A binder for the single-stranded DNA-binding protein from Ruegeria faces a mixed chemical problem. The site is an open surface of strands and loops, where aromatic and aliphatic side chains lie among acids and bases. Covering the greasy patches also takes water away from nearby polar groups, which then need new partners. The candidate here is a 63-residue minibinder that meets this surface with two helices.

Target sequence: MVTSVNKVILIGRMGTNPEIRRFDKSDRICYFSLATNEGWKDRKTGEWVEITQWHKIVVRVDQIISFCEVSICKGDLVFVEGSLETRNWSDDDSQNRYATEVVLRPFKGQLRLLKKSEQGRLQAAPKSDGVSLRETVDITDPPF

Starting binder sequence: SYRRRQLQAQERNLQDMIRFYRQLARDLRREGNARGARNHEESVRDFERKLRRVQRILAALAQ

This is the structural model for those sequences.
Amino acid sequence: MVTSVNKVILIGRMGTNPEIRRFDKSDRICYFSLATNEGWKDRKTGEWVEITQWHKIVVRVDQIISFCEVSICKGDLVFVEGSLETRNWSDDDSQNRYATEVVLRPFKGQLRLLKKSEQGRLQAAPKSDGVSLRETVDITDPPF
Amino acid sequence: SYRRRQLQAQERNLQDMIRFYRQLARDLRREGNARGARNHEESVRDFERKLRRVQRILAALAQ
Repeated sequence: MVTSVNKVILIGRMGTNPEIRRFDKSDRICYFSLATNEGWKDRKTGEWVEITQWHKIVVRVDQIISFCEVSICKGDLVFVEGSLETRNWSDDDSQNRYATEVVLRPFKGQLRLLKKSEQGRLQAAPKSDGVSLRETVDITDPPF
Repeated sequence: SYRRRQLQAQERNLQDMIRFYRQLARDLRREGNARGARNHEESVRDFERKLRRVQRILAALAQ
């Protein structure tokens, strides 16, 4: 018997705080969005061009949900390992739509905090520039 | 072109996120979670700004 592989691995920044919902009395689910970036230098303009892909993350492992509640927030850099699942959903406009999600299930899902965002570390800093993540304005010493 | 197709895919991705999280915000309001709804409404506005930027680039490339 041939066994399939369904595995998604992402490293990216959370686009929303984790949101915990109950779909019935006994189970909870945690949702958040995750951004992954690719970049290159545009040969014509010399400008750095960046493409961002947004992913829907669903956590169905209670231990990991508890970690999300207390340890991660919008902007944090996280490692996610899960499975790709597509489901139907409908909005108030009665449109039947598909959502493709990365779902963390028991024995297969993994989530790890890699780096706290400036917001999660300091609290005192209002959002000072749109999508520019100068996550620490103290990054004055460039890496390499 | 390859660049245009990548930007069109990004546009569709942002539109999908906007539709999804807008509905999530509505659902959260119906559940009485006003804070969660507001947070996701703010996130939807962030996605909308990103979408407008992508759309402006696409319009410039179509000229």

All structures and effects on binding described here are predicted by computer, and none is measured at the bench. Each trial mutates the parent, meaning the best design so far.

Trial 1 makes M17A, and the variant is much less likely to bind, by the model. In the parent, the methionine lies against target W54 and K56, while the alanine variant cannot be placed on the target with confidence. A long, flexible, nonpolar side chain can fit against both an indole ring and the carbon stem of a lysine, and a methyl group is probably too short to do so.

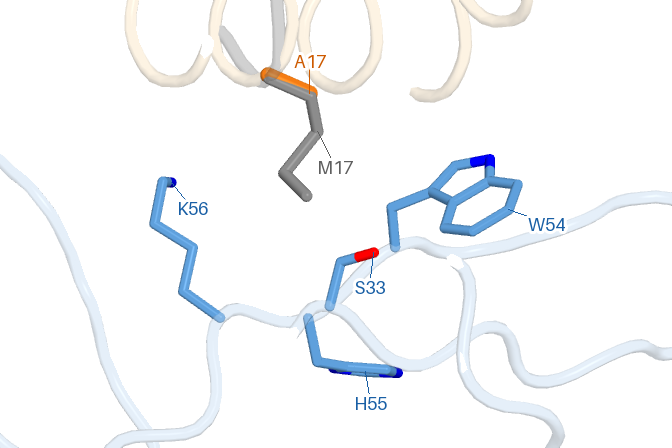
M17A laid onto the parent's pose near target W54 and K56, with the old side chain in gray, the new one in orange and target residues in blue. In every panel, a dashed line is a polar contact in that particular model; a bond that most other predictions lack is treated as absent in the text.

In trial 2, H40Q is predicted to be helpful. The histidine, on the binder's second helix, rests against target E19. Glutamine keeps that contact and adds a hydrogen bond to it. Its flexible amide may suit this spot better than a ring, although the gain could come from removing histidine as much as from the new bond. The H40Q design becomes the parent.

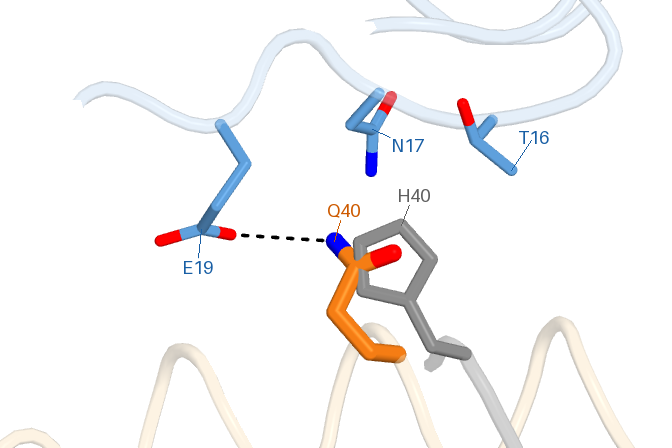
H40Q beside target T16, N17 and E19.

Trial 3, L14F/M17Q, is predicted to be very harmful. Phenylalanine keeps the leucine's contact with target W54 and also reaches target F144. Glutamine hydrogen-bonds to the W54 backbone but gives up the methionine's packing against W54 and K56, and binder N13 loses its own hold on W54. A polar group at position 17 plausibly upsets this cluster, though the two mutations are not separated.

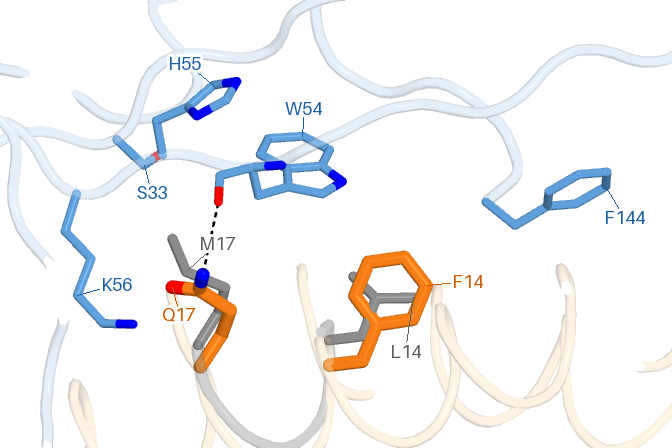
L14F/M17Q with target W54, K56 and F144.

With N13D/D16K in trial 4, the model finds binding much less likely. Binder N13 packs against target W54 and hydrogen-bonds to its backbone, whereas aspartate only grazes target Q53. Lysine at position 16 loses the salt bridge to target K56 and finds no lasting partner. Aspartate lacks the amide's hydrogen-bond donor, and lysine brings a positive charge toward another, so either could contribute.

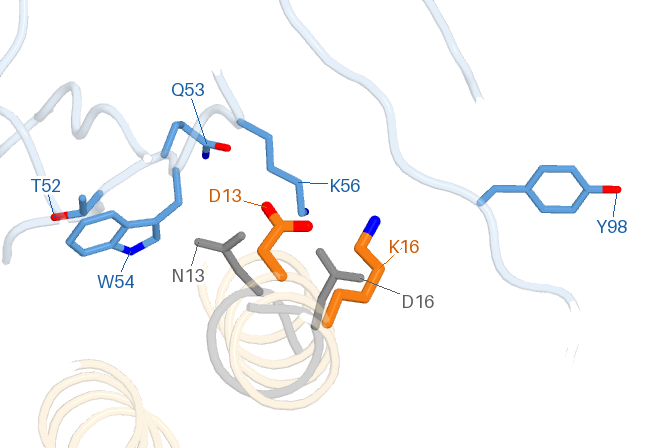
N13D/D16K with target Q53, W54 and K56.

Trial 5 tests N13F alone, which is predicted to be strongly harmful. The ring still lies against target W54, but it cannot form the asparagine's hydrogen bond to the backbone. Some distant contacts shift too, yet the simplest inference is that nonpolar contact cannot replace this polar interaction.

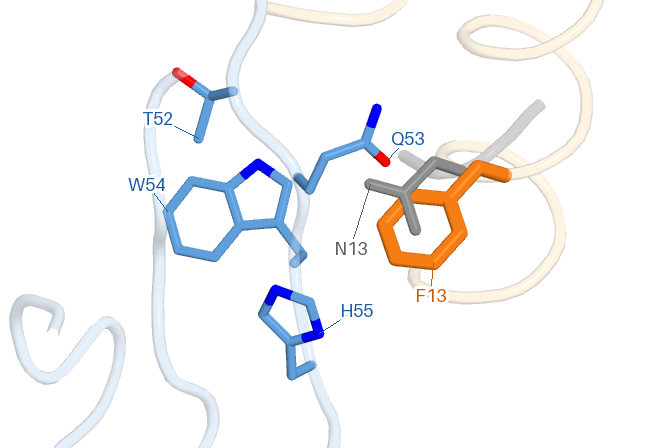
N13F next to target Q53, W54 and H55.

L14V/N33Q, in trial 6, is predicted to be harmless. The shorter valine keeps only a glancing contact with target W54. In the binder's loop, position 33 exchanges a hydrogen bond to target E19 for one to the backbone of target R22, while binder N39 picks up E19. Both positions seem to allow some latitude, but a tie does not replace the parent.

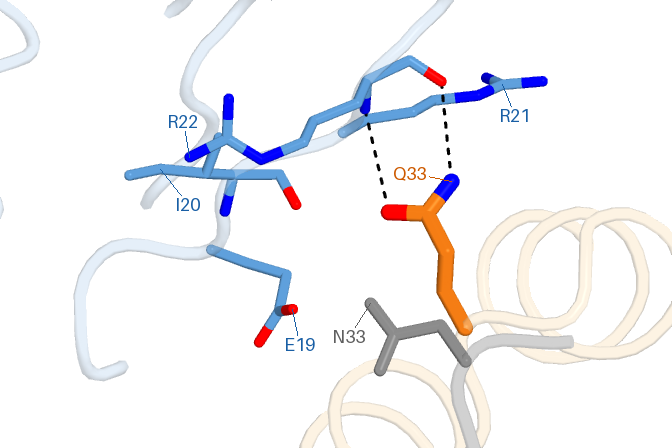
N33Q near target E19, R21 and R22.

Trial 7 introduces Q23R and leaves the design less likely to bind, by the model. Glutamine fits against target W89 and D91 and hydrogen-bonds to both the backbone and side chain of target D92. Arginine retains W89 and bonds to the backbone of target S90, but loses the D91 and D92 contacts. A positive charge looks attractive beside two aspartates, yet the fit of the shorter amide apparently matters more.

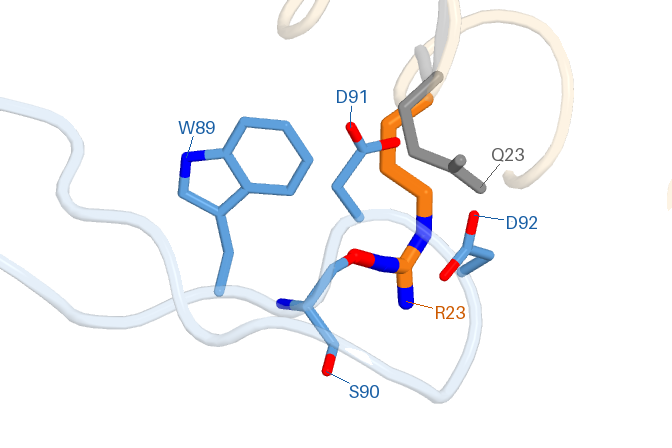
Q23R alongside target W89, S90, D91 and D92.

In trial 8, S43T makes no appreciable difference to predicted binding. Serine only brushes target G15 and T16, and threonine, with its extra methyl group, settles against T16. That added contact is presumably too small to matter, and the parent stays.

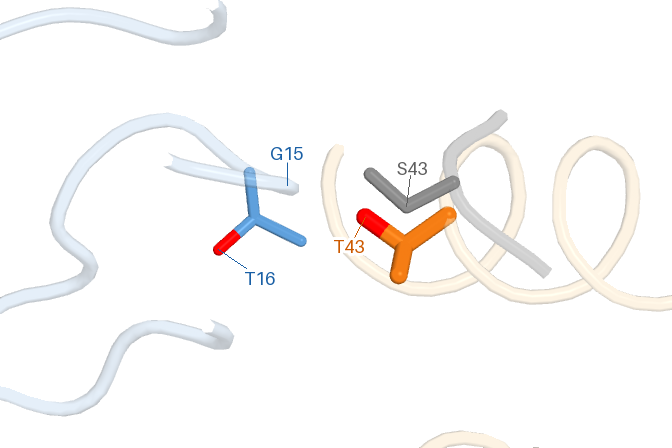
S43T beside target G15 and T16.

Trial 9 combines Q6M/Q40S, and the variant is about as likely to bind as the parent, by the model. Methionine lies against target I51, as glutamine did. Serine loses the hydrogen bond to target E19, while new contacts appear elsewhere, including one between binder L7 and target I51. The E19 bond is therefore either dispensable or compensated here. Neither mutation is kept.

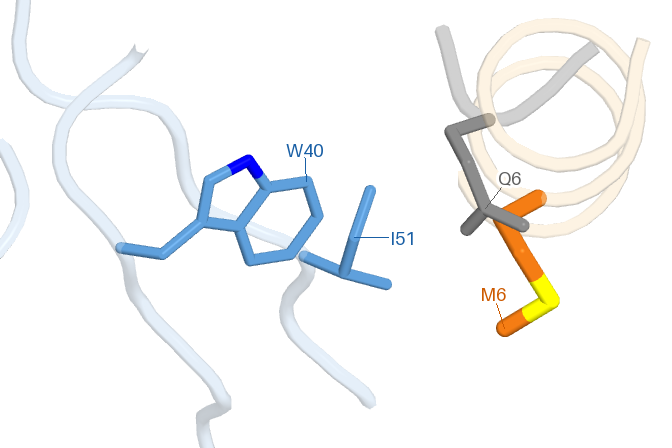
Q6M with target W40 and I51.

R26P, in trial 10, is predicted to be harmful. The arginine itself hardly meets target D92, but with proline in its place, binder Q23 loses a hydrogen bond to D92 and binder R30 loses its salt bridge there. Proline lacks the backbone NH that a helix needs, so it probably distorts the segment that positions these neighbors.

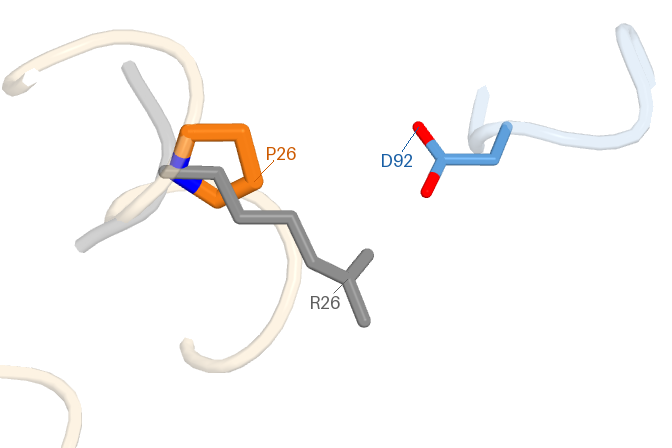
R26P near target D92.

Trial 11 makes N13M/Q40E, which the model finds much less likely to bind. No reliable complex emerges, so the explanation must come from the parent's contacts. Methionine cannot reproduce the asparagine's hydrogen bond to the backbone of target W54, and glutamate would put a negative charge beside target E19. Either may be responsible.

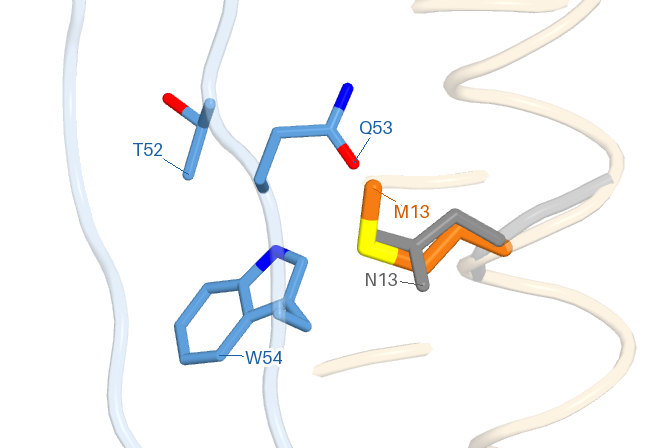
N13M laid onto the parent's pose beside target T52, Q53 and W54.

In trial 12, L28A is predicted to be harmless. Leucine lies against target E19 and R21, and alanine makes no stable contact with either. Other contacts rearrange, with binder N39 bonding to E19 and binder Q40 meeting target Y31. The leucine's packing seems replaceable, but the parent is retained.

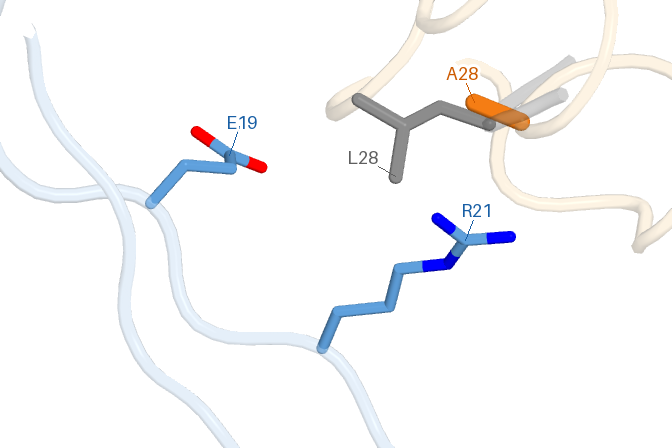
L28A with target E19 and R21.

The prediction for trial 13, L14R/D16Q, is severe harm. Arginine remains against target W54 and adds hydrogen bonds to the backbone at target T52 and F144, while glutamine loses the salt bridge to target K56. The new bonds may not repay the cost of partly burying a charge beside the tryptophan, although this pair does not isolate the cause.

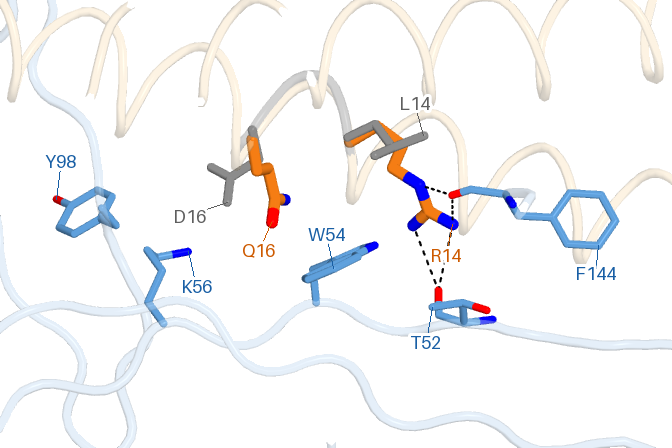
L14R/D16Q among target T52, W54, K56 and F144.

Trial 14, Q10M, is predicted to be neutral. Glutamine touches target I51 and hydrogen-bonds to the backbone of target T52. Methionine gives up that bond and spreads across target I51, T52, W54 and I139. Broader packing may roughly balance the lost polar contact, and the mutation is not carried forward.

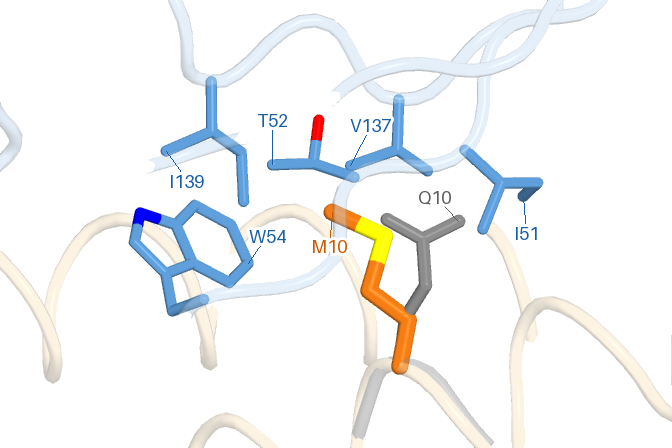
Q10M near target I51, T52, W54 and I139, with the parent laid onto the new pose.

In trial 15, R3Y/F20Y makes the design more likely to bind, by the model. At position 3, an arginine that scarcely reaches target E47 becomes a tyrosine lying against target W40 and V49. At position 20, the ring keeps its contacts with target K56 and A99, leaves target W89, and gains packing and a hydrogen bond with target E101. One tyrosine thus covers a nonpolar patch and the other offers a hydroxyl to a carboxylate, so either or both could explain the gain. Both join H40Q in the new parent.

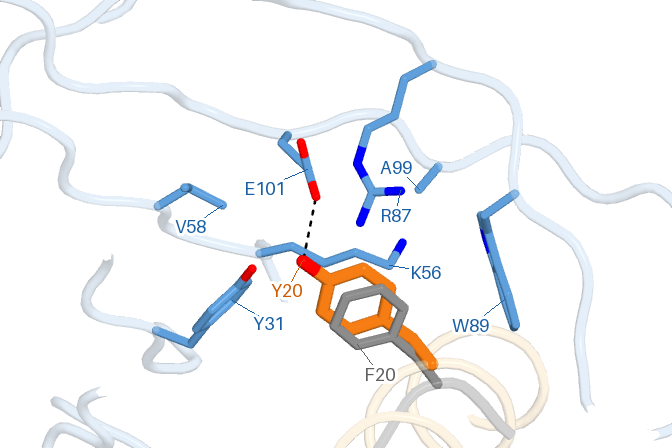
F20Y among target K56, W89, A99 and E101.

Trial 16 tries L24M, a change predicted to be harmless. Leucine and methionine both rest on target Y31, which suggests that either medium-sized nonpolar side chain serves. The parent keeps its leucine.

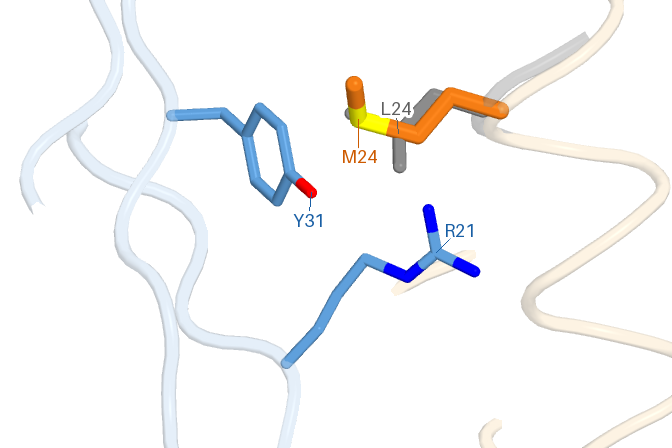
L24M beside target R21 and Y31.

N13H/R30N, in trial 17, is predicted to be harmful. Histidine preserves the packing and backbone hydrogen bond at target W54 and also meets target Q53. Asparagine at position 30 loses the salt bridge to target D92. That loss could account for the result, but so could a poorer fit of the larger ring at position 13.

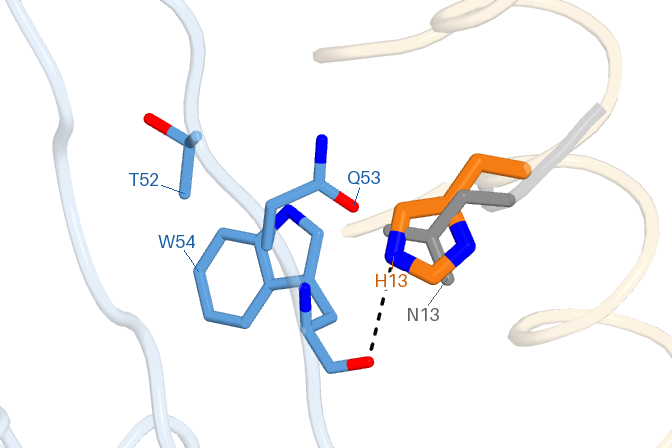
N13H with target T52, Q53 and W54.

With M17R/L28Y in trial 18, the design is far less likely to bind, by the model. The parent's methionine lies against target W54 and K56 and its leucine against target E19 and R21, but the variant's placement is too uncertain to show new contacts. Arginine would bring a positive charge into a nonpolar contact beside K56, a plausible cause given the earlier results at position 17. The bulkier tyrosine may contribute as well.

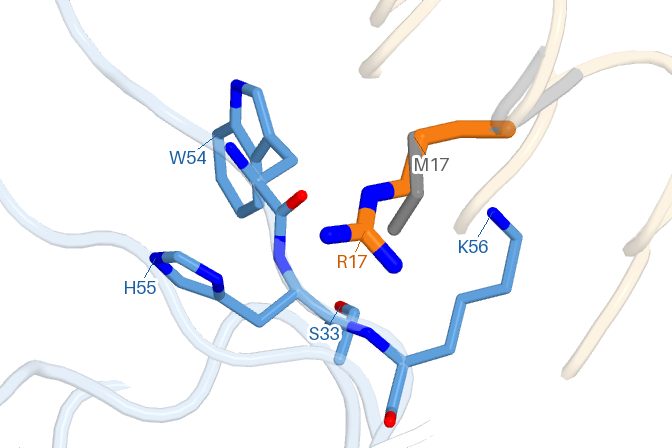
M17R laid onto the parent's pose near target S33, W54 and K56.

Trial 19 makes D16N, and the modelled likelihood of binding is essentially unchanged. The salt bridge to target K56 dwindles to a faint contact, perhaps at little cost because water competes well for such charges. This hints that the harm in trials 4 and 13 comes from more than the loss of that bridge. The parent stands.

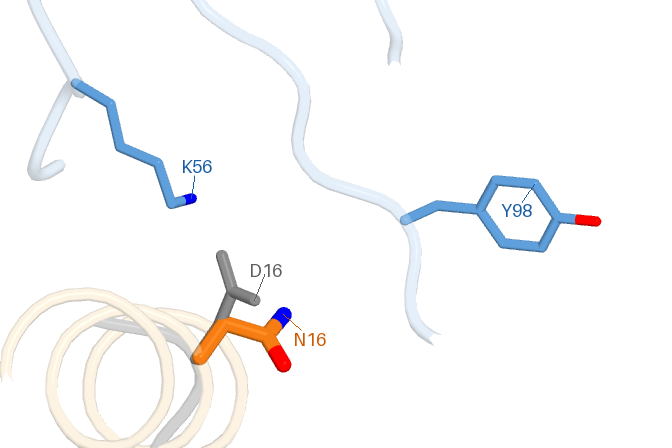
D16N beside target K56 and Y98.

The best design overall is the one from trial 15, which carries R3Y/F20Y/H40Q. It is much more likely to bind than the starting design, by the model, and its interface is predicted with confidence.

Final binder sequence: SYYRRQLQAQERNLQDMIRYYRQLARDLRREGNARGARNQEESVRDFERKLRRVQRILAALAQ

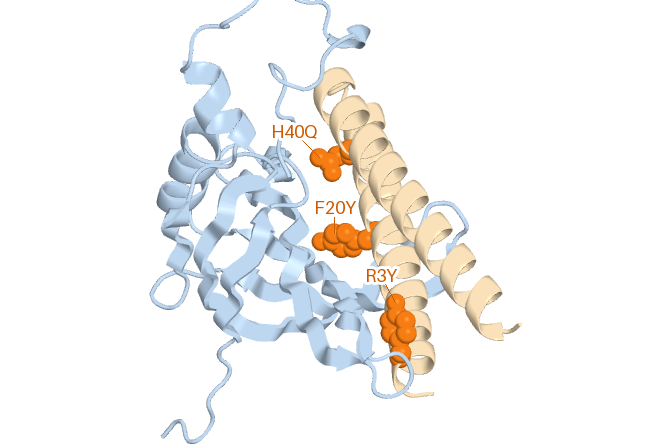
The whole final complex, with the target in pale blue, the binder in pale orange and the side chains of R3Y/F20Y/H40Q as orange spheres.

Against this target, the predictions favor a helix anchored on target W54 and K56. Binder positions 13 and 17 appear to carry that anchor, with a small amide at 13 to hydrogen-bond to the W54 backbone and a long, flexible, nonpolar side chain at 17. An aliphatic residue suits position 14 next to them. Farther along the helix, the model prefers glutamine at 23 against target W89, D91 and D92, and arginine at 30 may help through its salt bridge to D92. It also favors tyrosines at 3 and 20, tested only together, and glutamine over histidine at 40 beside target E19.

Binder positions 6, 10, 16, 24, 28, 33 and 43 each accept a substitution with little predicted effect. The predictions argue against shrinking position 17, replacing the amide at 13 with a nonpolar group, and placing arginine at 23 or proline at 26. Paired mutations suggest, less firmly, avoiding polar or charged residues at 17, a positive charge at 14, and acids at 13 or 40.